Designing a nanobody against a PqqD family protein

A phenylalanine stands out on a strand of the target, a PqqD family protein from Kitasatospora. With its nonpolar neighbours, it forms a hydrophobic patch beside a helix bearing glutamates. Nothing here is measured: every structure and every effect on binding is a prediction.

Target sequence: MLTDDSARPVRSLHVRVRVFGDVVLLGSASRQSFELSEPAALLWRMLDGRHSVHALCRDFGAEYGLTAQEVREDVLEVLASFVEAGLVDDAGPGTVARGHRTADTEQT

Starting nanobody (VHH) sequence: EVQLQASGGGLVQAGGSLRLSCAASRSLSDIFEAGWYRQAPGKQRELVASIINYYIKTYPDSVKGRFAISRDNAENTVYLQMNSLKPEDTAVYYCNTITRDGRDFWGQGTQVTVSS

Predicted structure:
């Protein structure tokens, strides 16, 4: 799913963000609220569709003084959690076979 | 196989608090998602809180700001803190887990009764 280092995860169009200290509460059309842990909130802020999974691992690891490889499994688990919660689209930068992803330029 | 033991229910006055516990028979590190559901007589079971891995907690609007889910890996236990309880929160509460390989398991319910 989001295991390809070239994939570019992006926050879903249906999510609005509220921030309270270290916890991000996300309002959604589904009438649910989400609370993010500190590492999830950190990663969430990076999901603008312009960061590859490789870049996310590098930048996330840097915040904890760790290499991209040392945090890769943790980053993938956070991304999987976002996918399960419906907060992140798992489409990459788009392949030629899949067409263009114009909606991501409007989310940022 | 995961066995779940729910406890902590009881009778409480409106405005009061209760804390539910769900003890798991195996390490919570094998659990991808845990949640609490409730079912009142004659109604369908509904989600009241979930925690995905260690990272994301989810609540319906009906309990937002009143209920808090947490997990304690050292005790292999998932908790539901329920504050500002209302009579409409009266139900049997069930805990549920989903393992990393996608299997779900349910505990026995614990009765919560909120008197006006």
């Amino acid at each position: 799913m989001l295991t390809d280092d070239s994939a570019r995860p992006v926050r879903s169009l249906h999510v609005r963000v509220r921030v309270f200290g270290d916890v991000v509460l996300l309002g959604s059309a589904s009438r649910q609220s989400f609370e993010l842990s500190e590492p999830a909130a950190l990663l969430w802020r990076m999901l603008d569709g312009r960061h590859s999974v490789h870049a996310l691992c590098r930048d996330f690891g840097a915040e904890y003084g760790l290499t991209a490889q040392e945090v890769r499994e943790d980053v993938l688990e956070v991304l999987a959690s976002f996918v399960e919660a419906g907060l992140v689209d798992d489409a990459g930068p788009g392949t030629v076979a899949r067409g263009h992803r114009t909606a991501d330029t409007e989310q940022t | 196989e995961v066995q779940l033991q729910a406890s902590g229910g009881g009778l409480v006055q409106a405005g009061g608090s209760l804390r539910l516990s769900c003890a798991a028979s195996r390490s919570l590190s094998d659990i991808f998602e845990a949640g609490w559901y409730r079912q009142a007589p004659g109604k369908q079971r509904e989600l009241v809180a979930s925690i995905i891995n260690y990272y994301i907690k989810t609540y319906p609007d009906s309990v937002k700001g009143r209920f808090a889910i947490s997990r304690d890996n050292a005790e292999n236990t998932v908790y539901l803190q329920m504050n500002s309880l209302k009579p409409e929160d009266t139900a049997v509460y069930y805990c549920n887990t989903i393992t990393r390989d996608g299997r779900d398991f349910w505990g026995q319910g614990t009765q919560v009764t909120v008197s006006s």

Residues are numbered sequentially along each chain, with no antibody numbering scheme. At the start, the binder's CDR2 and the adjoining framework run along the target strand, with backbone hydrogen bonds joining binder Y55, K57, Y59 and D61 to target S37, E35, S33 and R31. Binder I56 meets the target phenylalanine, F34, while all three CDRs reach the helix. Each candidate makes substitutions in the template, the best binder so far, and is compared with it.

1. Does binding survive I56→V intact? Result: Yes, and it is predicted to improve. In CDR2, isoleucine touches target F34, L36, S81, F82, A85 and L87. Valine, one carbon smaller, keeps all but A85 and L87, and binder Y59 loses its contact with target E35. The patch may accommodate a compact branched side chain more comfortably. This candidate becomes the template.

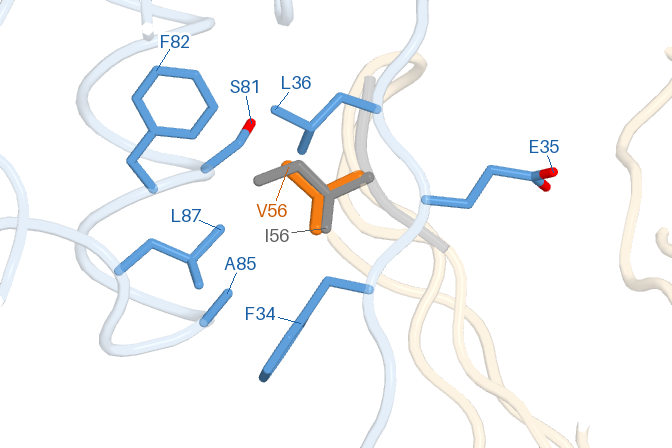
I56→V, with the old side chain gray, the new one orange, and target residues including F34, L36, S81 and F82 blue. Only one of the repeated predictions is pictured each time, with dashes for its possible hydrogen bonds; the discussion ignores those that don't recur across predictions.

2. Is A34→M a good idea or a bad idea for binding? Result: Neither, really; predicted binding holds steady. This CDR1 position makes no lasting target contact as alanine or methionine, which may be why the added bulk matters little. Binder Y59 regains its contact with target E35 without evident benefit. The template keeps A34.

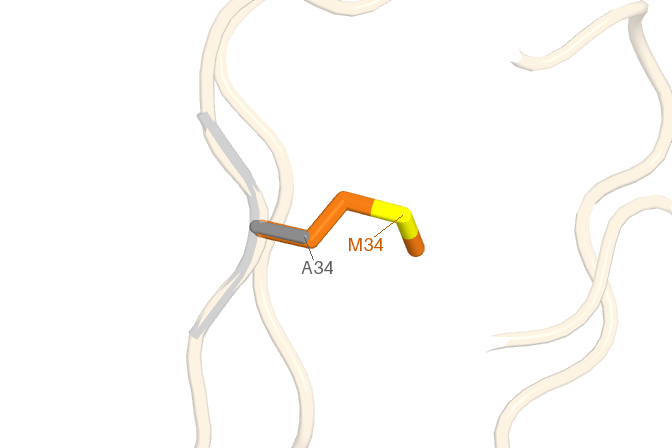
A34→M, with no target residue near enough to draw.

3. What is the binding outcome of N53→A? Result: No meaningful shift is predicted. The CDR2 asparagine forms a hydrogen bond with target E77, whereas alanine simply rests against that residue. Either the bond is worth little in this form, or the smaller side chain's fit offsets its loss. The template is unchanged.

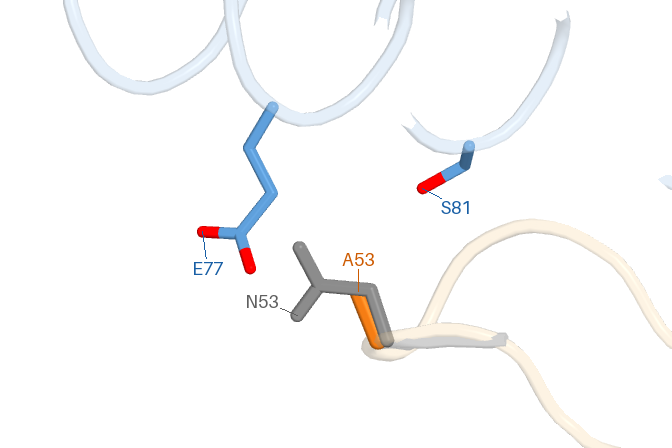
N53→A beside target E77 and S81.

4. Is there any binding penalty from N53→S? Result: None; the prediction is a bonus. Serine keeps the hydrogen bond to target E77 and also nestles against it, while binder Y55 gives up a contact with target S81. A short hydroxyl side chain seems to combine asparagine's bonding with alanine's close fit. S53 enters the template.

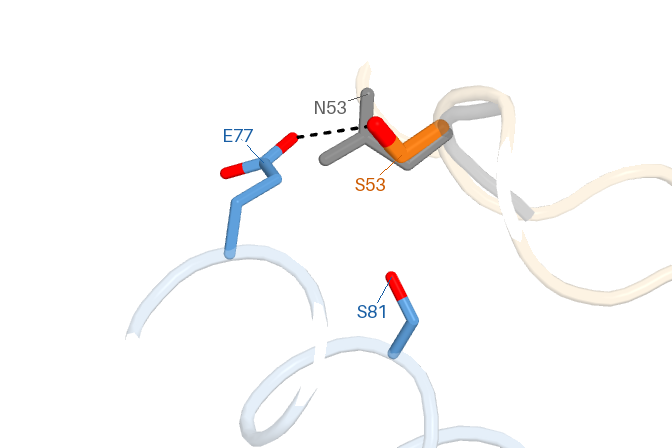
N53→S beside target E77 and S81.

5. Does Y54→E strengthen binding to the target? Result: No, predicted binding gets far weaker. This CDR2 tyrosine only grazes target S37, so its contacts do not explain the drop, and the candidate has no reliable pose to inspect. One possibility is that added negative charge is unwelcome at an already acidic site. Y54 stays.

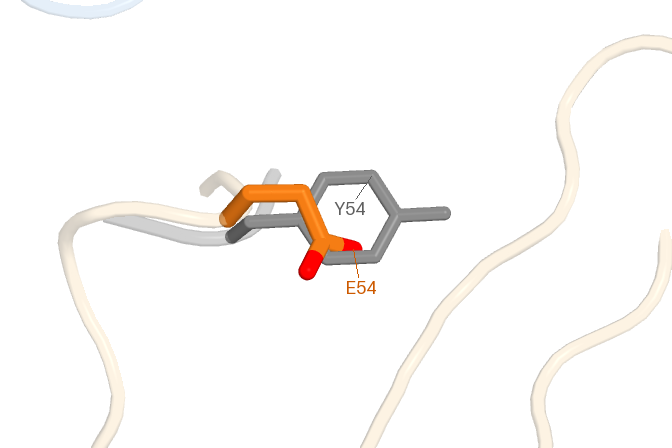
Y54→E, with no target residue within drawing range.

6. Claim: the candidate with S50→M and I52→P binds about as well as the template. True or false? Result: False; it is predicted to bind far worse. In CDR2, S50 has no persistent target contact, while I52 lies against S81, E84 and A85 of the target helix. The new complex cannot be modelled with confidence. Proline may distort the backbone, or methionine may crowd its neighbours, but their effects cannot be separated. Neither is kept.

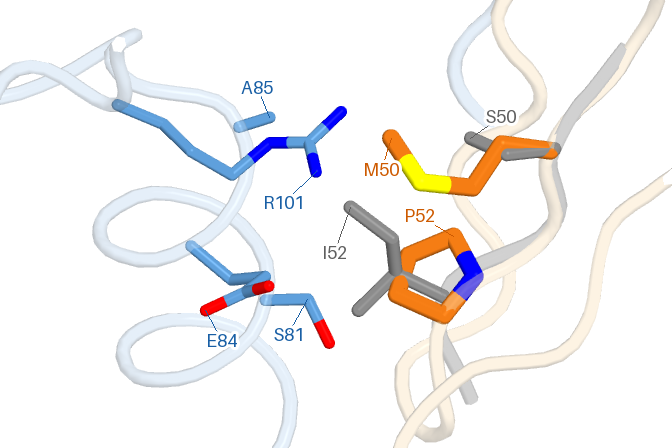
S50→M and I52→P overlaid on the template's pose, with target residues including S81, E84 and A85.

7. Does binding survive F32→L and Y54→D intact? Result: No, it weakens sharply in the prediction. F32 in CDR1 leans on target A80 and E84, and Y54 skims target S37; where their replacements sit is uncertain. The pair removes two aromatic rings and again puts an acid at position 54, so either substitution could be responsible. The template stands.

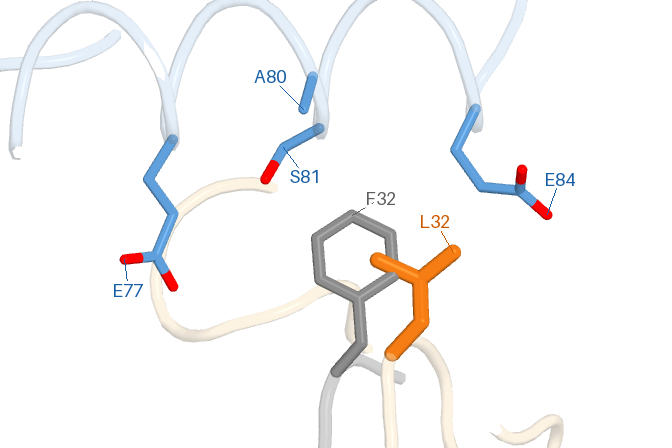
F32→L, one of the pair, with target E77, A80, S81 and E84.

8. Is F32→W a good idea or a bad idea for binding? Result: Neither; computed binding stays level. Phenylalanine touches target A80 and E84, while tryptophan covers E77, A80 and S81. The larger ring appears to trade one stretch of helix surface for another of similar value. The template keeps F32.

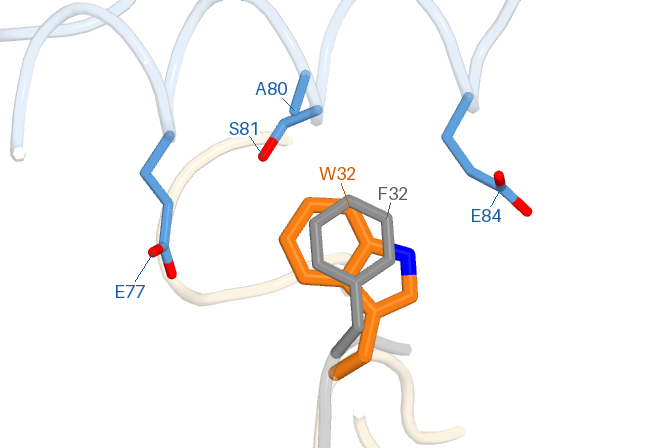
F32→W with target E77, A80, S81 and E84.

9. What is the binding outcome of F32→Y? Result: A large predicted reduction. Tyrosine adds only a hydroxyl to the ring that meets target A80 and E84, yet no dependable pose emerges. Since tryptophan is tolerated, size alone is an unlikely cause. The hydroxyl may land where it has no room or no bonding partner. The substitution is dropped.

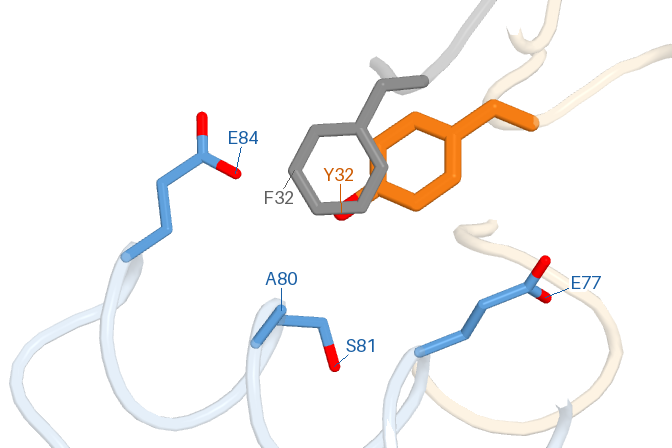
F32→Y with target E77, A80, S81 and E84.

10. Is there any binding penalty from F32→D? Result: Yes, a heavy one is predicted. The binder can no longer be placed with confidence, so the new contacts are unknown. Aspartate removes the ring lying on target A80 and E84, and its charge is plausibly repelled by target E77 and E84. F32 remains.

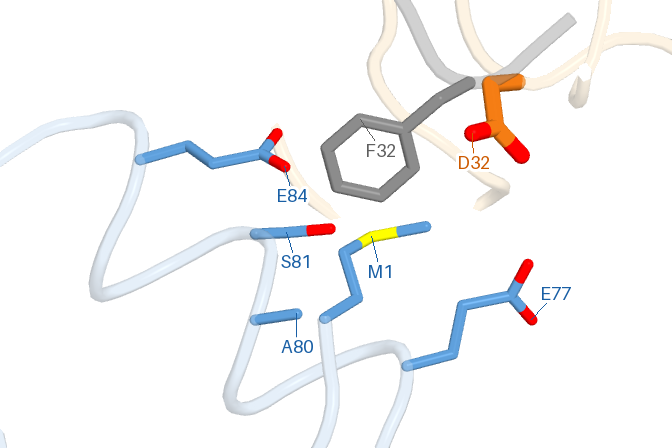
F32→D with target residues including E77, A80, S81 and E84.

11. Does I52→L strengthen binding to the target? Result: No, modelled binding gets far weaker. Isoleucine sits against target S81, E84 and A85, whereas the leucine candidate finds no convincing arrangement. The two side chains are equal in size and similarly nonpolar but branch at different carbons, which suggests that exact shape matters here. The template keeps I52.

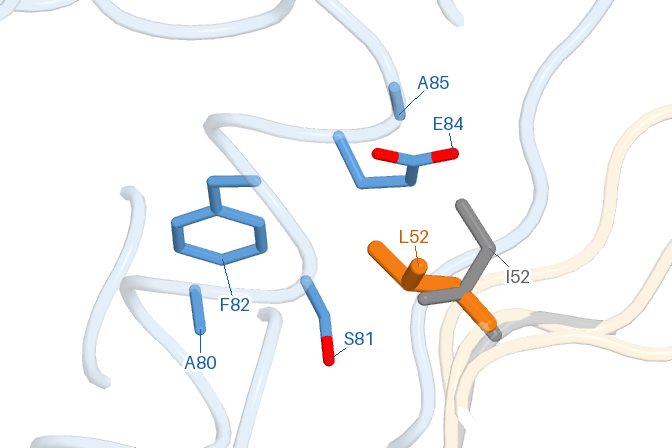
I52→L overlaid on the template's pose, with target A80, S81, F82, E84 and A85.

12. Claim: the candidate with F32→L and Y59→V binds about as well as the template. True or false? Result: False; its predicted binding is far worse. In the template, F32 meets target A80 and E84, and Y59 in CDR2 pairs its backbone with target S33. Valine could in principle keep that bond, but the new pose is too uncertain to tell. F32→L is a suspect because candidate 7 shares it, though neither candidate isolates it. Both substitutions are set aside.

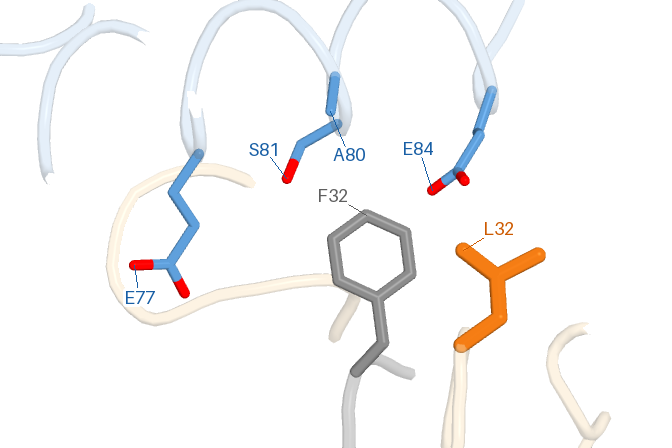
The F32→L substitution of this pair, with target E77, A80, S81 and E84.

13. Does binding survive D101→S intact? Result: Yes, it is predicted to stay about the same. Neither aspartate nor serine at this CDR3 position holds a contact with the target. Removing a negative charge seems to gain little when it does not face the acidic site directly. D101 stays.

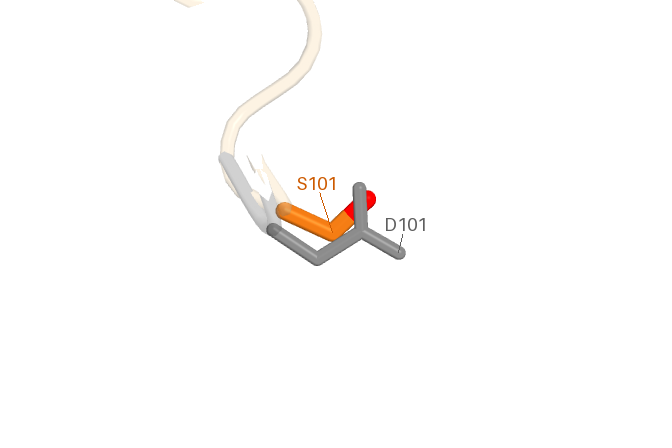
D101→S, with no target residue close enough to show.

14. Is R100→K a good idea or a bad idea for binding? Result: Neither, really; expected binding holds steady. The CDR3 arginine forms a salt bridge with target E77, which lysine hardly reaches. Meanwhile, binder T58 loses contact with target Q32 and gains a hydrogen bond to the backbone of target S33. The retained positive charge or the new bond may compensate, or the bridge may contribute little. The template keeps R100.

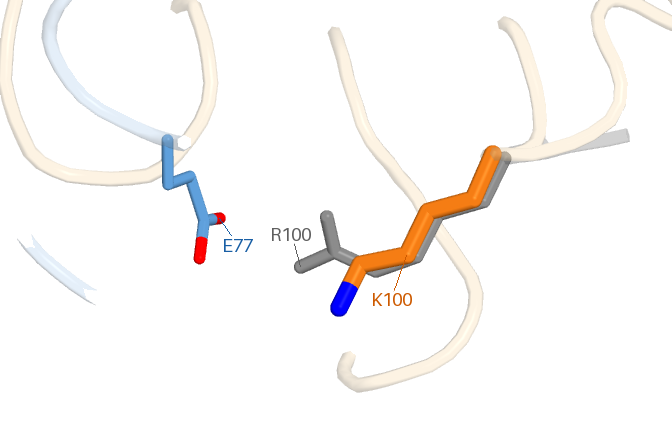
R100→K with target E77.

15. What is the binding outcome of E33→I together with T58→V? Result: A predicted improvement. In CDR1, binder E33 touches target E84, bringing like charges together; isoleucine keeps the contact without the charge. In CDR2, valine replaces threonine's hydroxyl with a methyl and still lies against target Q32 and F34. Relief of repulsion and a better nonpolar match are both plausible, but neither is tested alone. Both substitutions join the template.

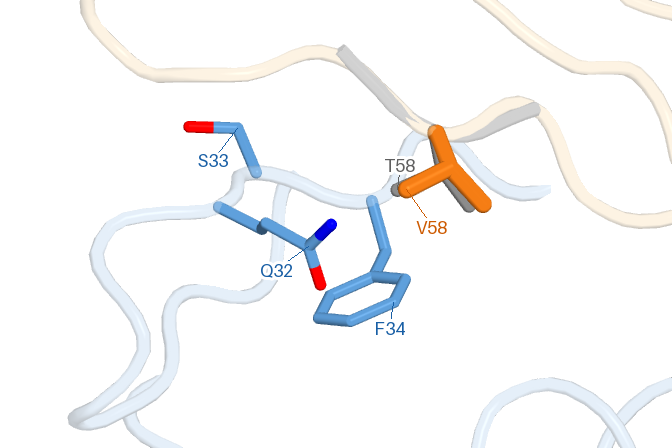
T58→V, one of the pair, with target Q32, S33 and F34.

16. Is there any binding penalty from I33→V with I52→L? Result: Yes, a large computed penalty. Binder I33 touches target E84, and I52 meets target S81, E84 and A85, but no trustworthy pose shows what their replacements do. I52→L alone causes a large predicted drop in candidate 11 and could account for this one, leaving the effect of V33 unknown. Neither is carried forward.

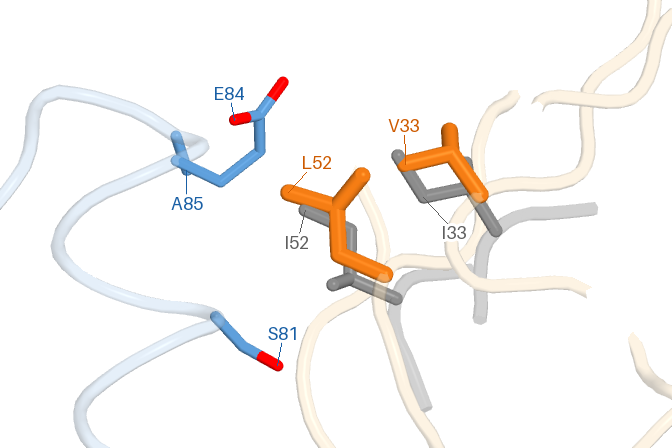
I33→V and I52→L with target S81, E84 and A85.

The best design overall is candidate 15, carrying E33→I, N53→S, I56→V and T58→V. It is predicted to bind far better than the starting nanobody, with moderate confidence in the modelled interface.

Final sequence: EVQLQASGGGLVQAGGSLRLSCAASRSLSDIFIAGWYRQAPGKQRELVASIISYYVKVYPDSVKGRFAISRDNAENTVYLQMNSLKPEDTAVYYCNTITRDGRDFWGQGTQVTVSS

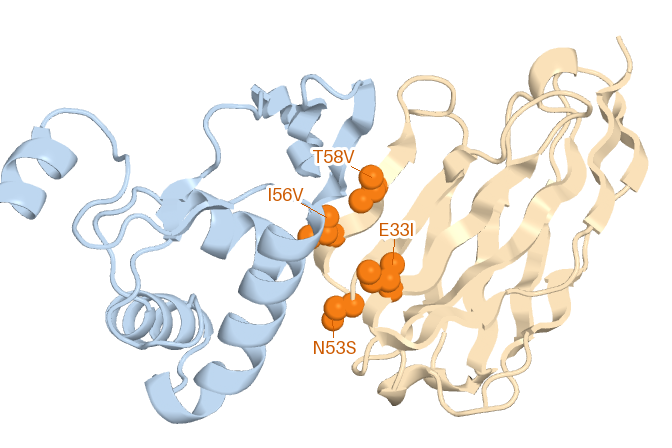
The whole final complex, with the target pale blue, the binder pale orange, and side chains that differ from the start as orange spheres.

The predictions favor a binder that pairs its backbone with the target strand through positions 55, 57, 59 and 61, and sets compact nonpolar side chains against target F34. Valine is preferred to isoleucine at binder position 56. Valine at 58 is favored jointly with isoleucine at 33, which offers target E84 an uncharged neighbour.

Along the target helix, they favor phenylalanine or tryptophan at binder position 32, isoleucine at 52, and a small hydrogen-bonding serine at 53, facing target E77. Binder Y55 also rests on this helix, though no alternative is tested, and position 100 accepts arginine or lysine.

The predictions argue against tyrosine or aspartate at binder position 32, leucine at 52, and replacing Y54 with an acid. Leucine at 32 and proline at 52 are doubtful, although they appear only in pairs. Above all, the predictions favor preserving side-chain shape against the helix and keeping added negative charge away from this acidic site.